The target is dihydrodipicolinate reductase from Rhodobacterales.

Target sequence: MCPKTNRFPPTVNAMSVPMALVLVMSLATPCWAQGTQNIRTRDEFLALVEGARLSTLGMVMRIRGDGSITGRAFGTPLRGTWDWSDTYFCSALRFGGRNHARNCQTVMVISHTLRMTEDEGRGLFTDFWLRR

Starting minibinder sequence: SEEIKKTEERLEYWGEKLFQEQKFLRGEGELVNYPVPLDDDDDSYRVEIPDPKKKEKFLYLWKQFRETEKELEELKEEEEEEEQ

All structures and binding outcomes described here are computed, not measured.

## Mutant 1

In the binder, L18->H + Y45->W replaces a leucine resting on target F74 and a tyrosine that touches target T56 and L57 and hydrogen-bonds to the T56 backbone. The predicted outcome is a large loss of binding, so the starting design remains the parent sequence.

H18 only grazes target F74, and W45 reaches target W129 but lacks the backbone bond. Either the more polar histidine or the missing hydroxyl could be responsible.

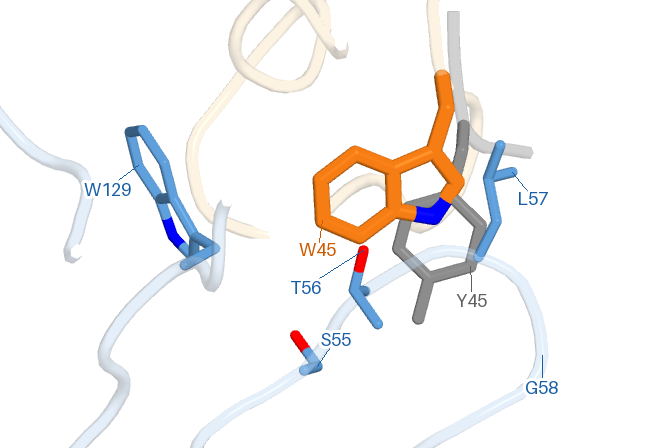
Y45->W, with the old side chain gray, the new one orange, and target S55, T56, L57, G58 and W129 blue. Here and below, any dashes link polar atoms that lie close in one sampled model; some don't hold up in repeat predictions, and the text doesn't count them.

## Mutant 2

F19->L + F58->S alters both binder helices: F19 in the first lies against target F74, F95 and H100, and F58 in the second against target L57. Against the target, the pair makes for a much worse predicted binder.

No reliable binding pose emerges. Both replacements remove an aromatic ring, so lost hydrophobic packing is a plausible cause.

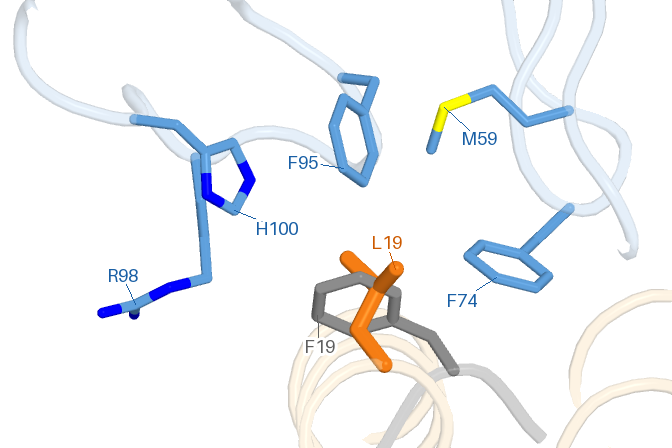
F19->L beside target M59, F74, F95, R98 and H100.

## Mutant 3

Y34->D + P37->V changes a first-strand tyrosine with no stable target contact and a loop proline lying on target W129. This mutant behaves as a severely compromised binder in the predictions.

V37 leaves target W129, the binder shifts, and its Y45 loses the bond to the target T56 backbone. Proline's rigidity may help position this region, although the new aspartate could also disturb it.

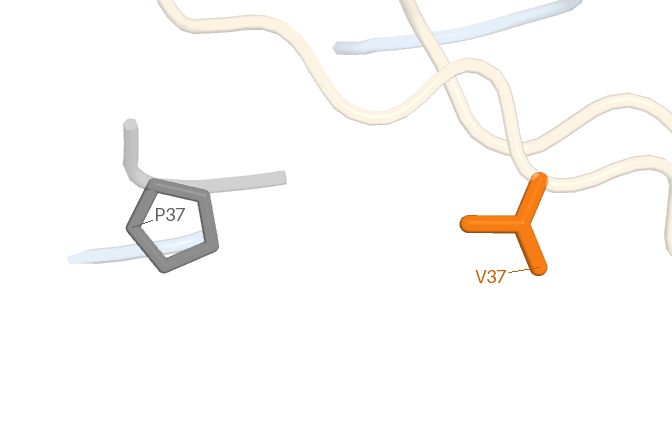
P37->V, with the old binder overlaid on the new pose.

## Mutant 4

Q20->K + Y45->F replaces a first-helix glutamine that grazes target R98 and removes the hydroxyl from the tyrosine bonded to the target T56 backbone. The computed outcome is a large loss of binding.

The mutant cannot be placed on the target with confidence. Phenylalanine keeps the ring, which suggests that the hydroxyl matters, but a lysine near target R98 could also cause repulsion.

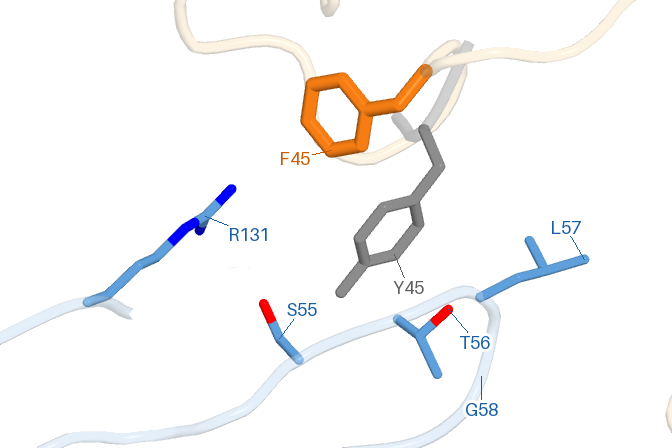
Y45->F overlaid on the parent's pose, with target S55, T56, L57, G58 and R131.

## Mutant 5

F19->Y + D39->E adds a hydroxyl to the ring touching target F74, F95 and H100, and lengthens a loop residue with no lasting target contact. The pair makes for a better predicted binder and becomes the parent sequence.

Y19 keeps its aromatic neighbours and also meets target R98, while binder V32 settles on target F125. E39 remains uninvolved. The extended packing of tyrosine is the likelier explanation, though it is not tested alone.

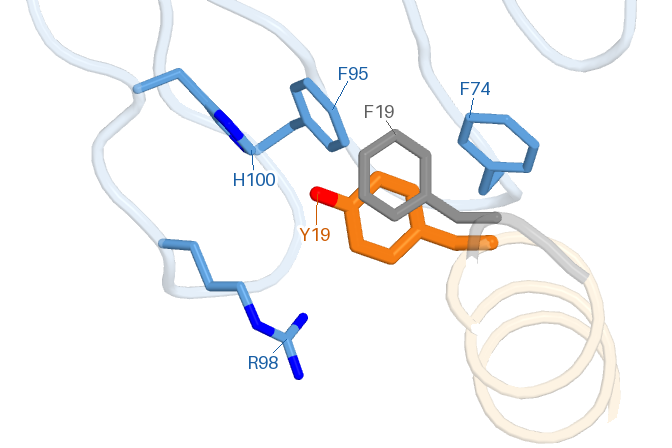
F19->Y among target F74, F95, R98 and H100.

## Mutant 6

L11->F + N33->R enlarges a first-helix leucine on target G75 and a first-strand asparagine that hydrogen-bonds to target T56 and touches L57. As modelled, the mutant behaves as a badly compromised binder.

F11 still covers target G75, but R33 gives up asparagine's contacts and only brushes target F125 and D127. A long, charged side chain probably suits the space beside target L57 poorly.

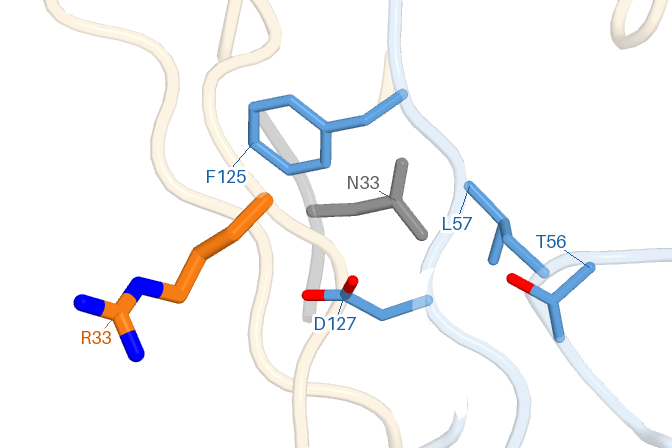
N33->R with target T56, L57, F125 and D127.

## Mutant 7

E16->Y + W62->F replaces the first-helix glutamate that forms a salt bridge with target R98 and a second-helix tryptophan on target L57. The expected outcome is a loss of binding.

F62 retains the contact with target L57. Y16 lies against target R98 and hydrogen-bonds to it, while binder Y19 loses touch with that arginine. A neutral partner may be a poor substitute for the charge pair.

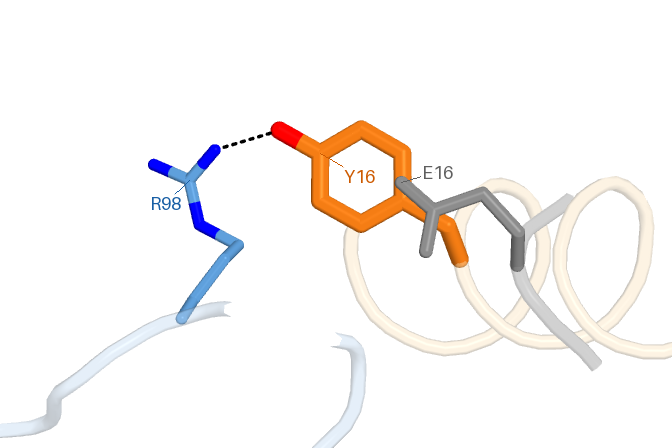
E16->Y beside target R98.

## Mutant 8

R26->H + V36->K changes a first-helix arginine, which touches target L124 and hydrogen-bonds to T126 and the F125 backbone, and a loop valine grazing target W129. This makes for a worse predicted binder.

The pose is different: H26 bonds to target T56 and the D127 backbone and lies along target F125, T126 and D127, while K36 finds no regular partner. Histidine may be too short to reproduce arginine's bonds, and new contacts need not compensate.

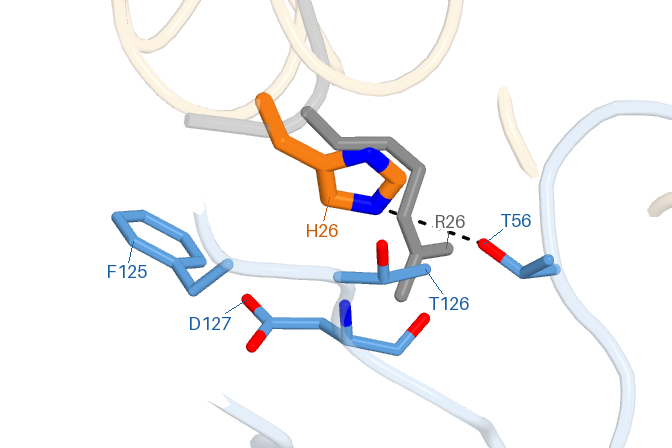
R26->H with target T56, F125, T126 and D127, the old binder overlaid on the new pose.

## Mutant 9

G15->D + Y45->F replaces a first-helix glycine just touching target F74 and the second-strand tyrosine. In the current parent, Y45 hydrogen-bonds to target S55 and the T56 backbone and also contacts target L57 and W129. The mutant is predicted to behave as a greatly compromised binder.

As in mutant 4, no dependable pose is found. The shared loss of the hydroxyl strengthens the case for its importance, although aspartate beside target F74 could be costly too.

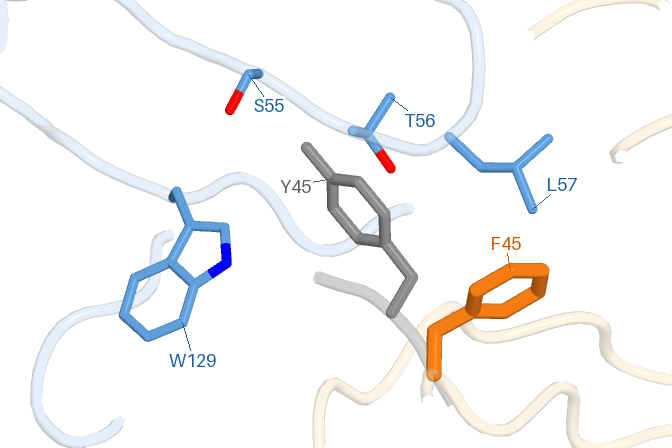
Y45->F overlaid on the parent's pose, with target S55, T56, L57 and W129.

## Mutant 10

L18->A + R26->K shortens the leucine on target L57 and F74 and exchanges the arginine bonded to target F125 and T126. The predicted outcome is no real change in binding, and the parent sequence is kept.

A18 still touches target F74, and K26 preserves the hydrogen bonds, apparently having the reach that histidine lacks. Binder W62 gains contact with target G58 and F74, perhaps offsetting the smaller alanine.

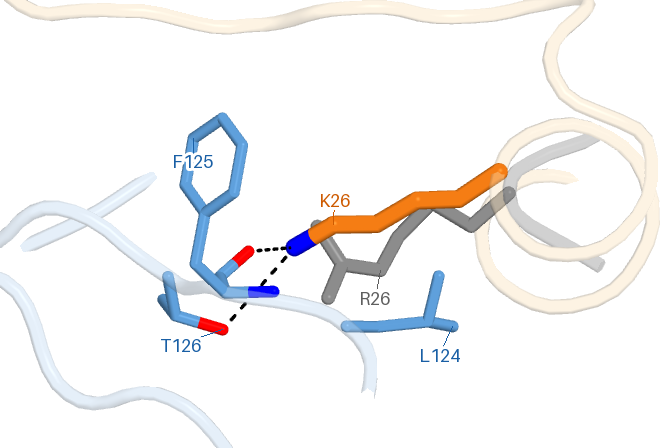
R26->K with target L124, F125 and T126.

## Mutant 11

Y34->F + P37->E alters residues that, in this parent, lightly touch target D127 and W129, respectively. The pair makes for a far worse binder by computation.

F34 keeps its slight contact, but E37 has no steady partner, and binder Y19 separates from target H100. As in mutant 3, losing the proline may loosen the loop, though both mutants also replace Y34.

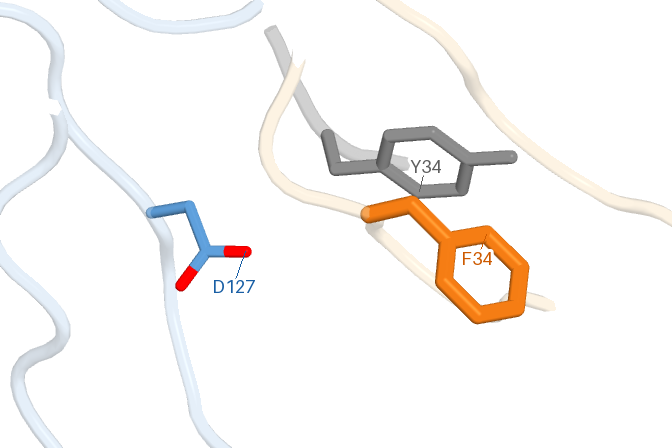
Y34->F beside target D127.

## Mutant 12

E16->A + P35->R replaces the salt-bridge partner of target R98 and a first-strand proline nestled against target T113, D127 and W129. The modelled mutant behaves as a compromised binder.

Neither new residue holds a target contact. Alanine cannot pair with a charge, and arginine is probably too bulky for the proline's site. Either could explain the result.

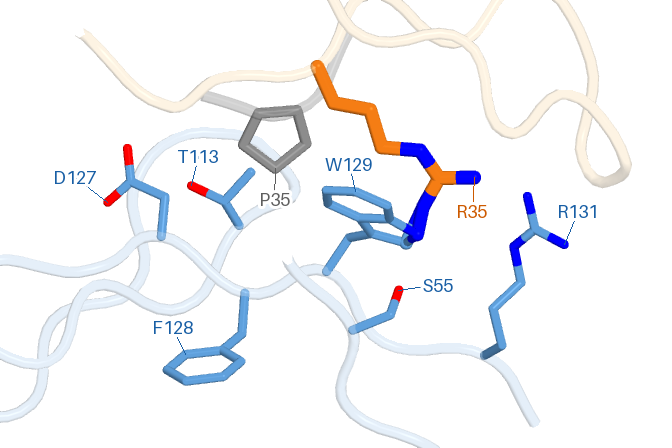
P35->R with target S55, T113, D127, F128, W129 and R131.

## Mutant 13

D41->A + Y45->E changes a loop aspartate without a stable target contact and the tyrosine seated among target S55, T56, L57 and W129. The computed outcome is a large loss of binding.

The binder shifts, A41 merely brushes target R131, and E45 keeps none of tyrosine's interactions. Glutamate offers neither a ring nor a hydrogen-bond donor, and this site seems to need both.

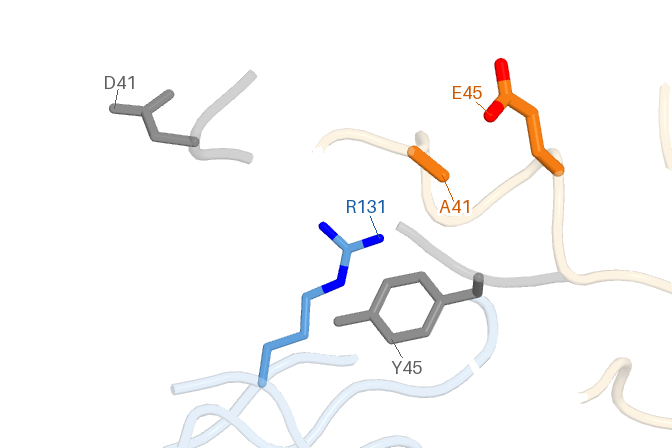
D41->A + Y45->E with target R131, the old binder overlaid on the new pose.

## Mutant 14

E12->R + N33->I reverses a first-helix charge beside target T76 and replaces the asparagine that bonds to target T56 and touches L57. Against the target, this makes for a better predicted binder, which becomes the parent sequence.

R12 still rests on target T76, and I33 stays against target L57 without the hydrogen bond. A branched hydrocarbon may suit that leucine better than asparagine or arginine does, but the charge reversal could contribute as well.

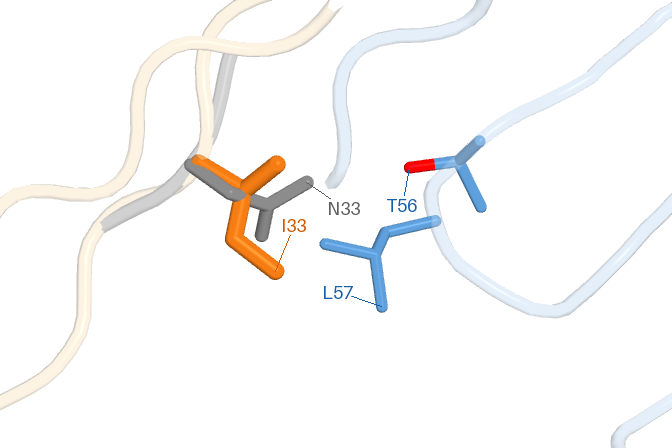
N33->I beside target T56 and L57.

## Mutant 15

E9->K + F58->I changes a first-helix glutamate with no consistent target contact and the phenylalanine on target L57. The mutant is expected to behave as a compromised binder.

Neither K9 nor I58 engages the target, and binder D43, S44 and Y45 lose their contacts with target W129. Isoleucine, like serine in mutant 2, may be too short to do the ring's job.

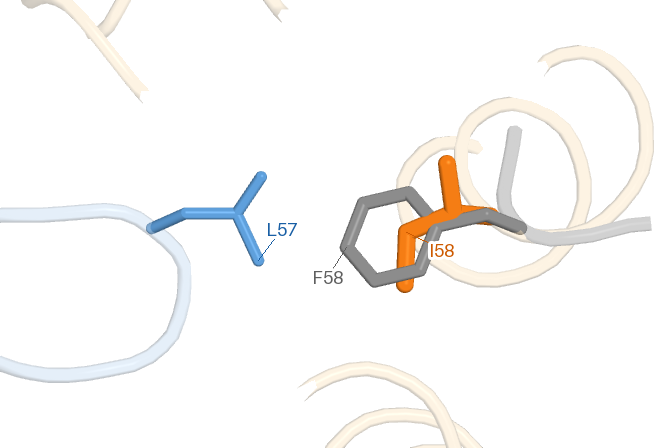
F58->I beside target L57.

## Mutant 16

L18->K + S44->L replaces the leucine on target L57 and F74 and a loop serine whose backbone hydrogen-bonds to target W129. The predicted outcome is a large loss of binding.

L44 keeps the backbone bond, while K18 touches target F74 but no longer L57. Considered with the histidine and alanine mutants, this suggests that position 18 tolerates a smaller side chain more readily than a polar one.

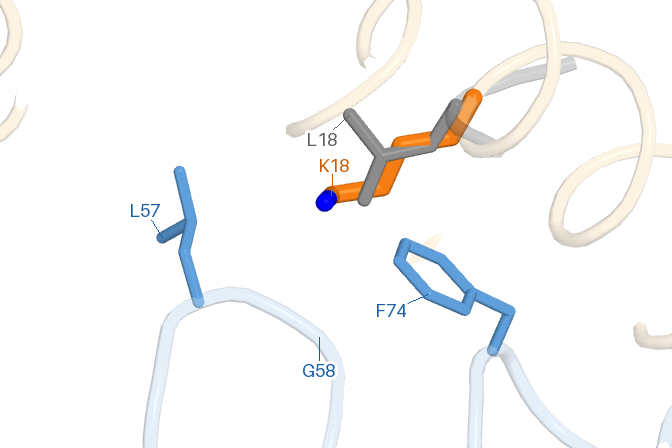
L18->K with target L57, G58 and F74.

## What the target asks of a binder

The best design is mutant 14, which carries E12->R + F19->Y + N33->I + D39->E. It is predicted to bind far better than the starting design, and its interface is modelled with confidence.

Final sequence: SEEIKKTEERLRYWGEKLYQEQKFLRGEGELVIYPVPLEDDDDSYRVEIPDPKKKEKFLYLWKQFRETEKELEELKEEEEEEEQ

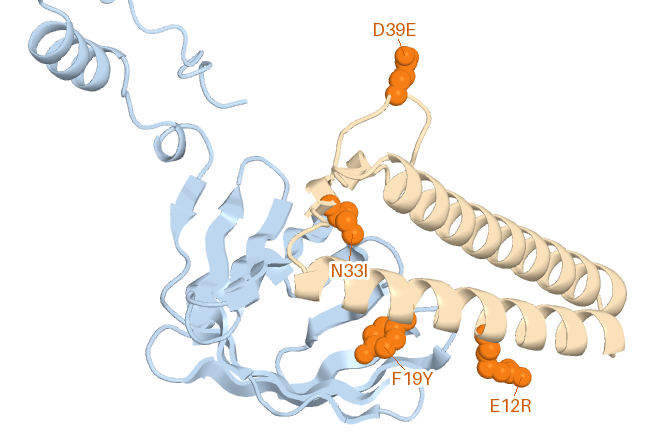
The final complex, with the target pale blue, the binder pale orange, and side chains that differ from the start as orange spheres.

The predictions favor a nonpolar cover for target L57 and F74, supplied by binder L18, I33, F58, W62 and F65. They also favor two binder tyrosines: Y19 against target F74, F95, R98 and H100, and Y45, whose ring packs while its hydroxyl bonds to the target T56 backbone. Because replacements come in pairs, each preference is an inference.

Around this core, the favored binder has an acid at 16 for target R98, a long hydrogen-bond donor such as arginine or lysine at 26 for the target F125 backbone, and prolines at 35 and 37 against target W129. Binder D43, never replaced, adds salt bridges to target R53 and R131.

The predictions argue against polar residues at binder position 18, arginine at 33, histidine at 26, removing the ring at 19 or 58, and replacing E16, Y45 or either of these prolines.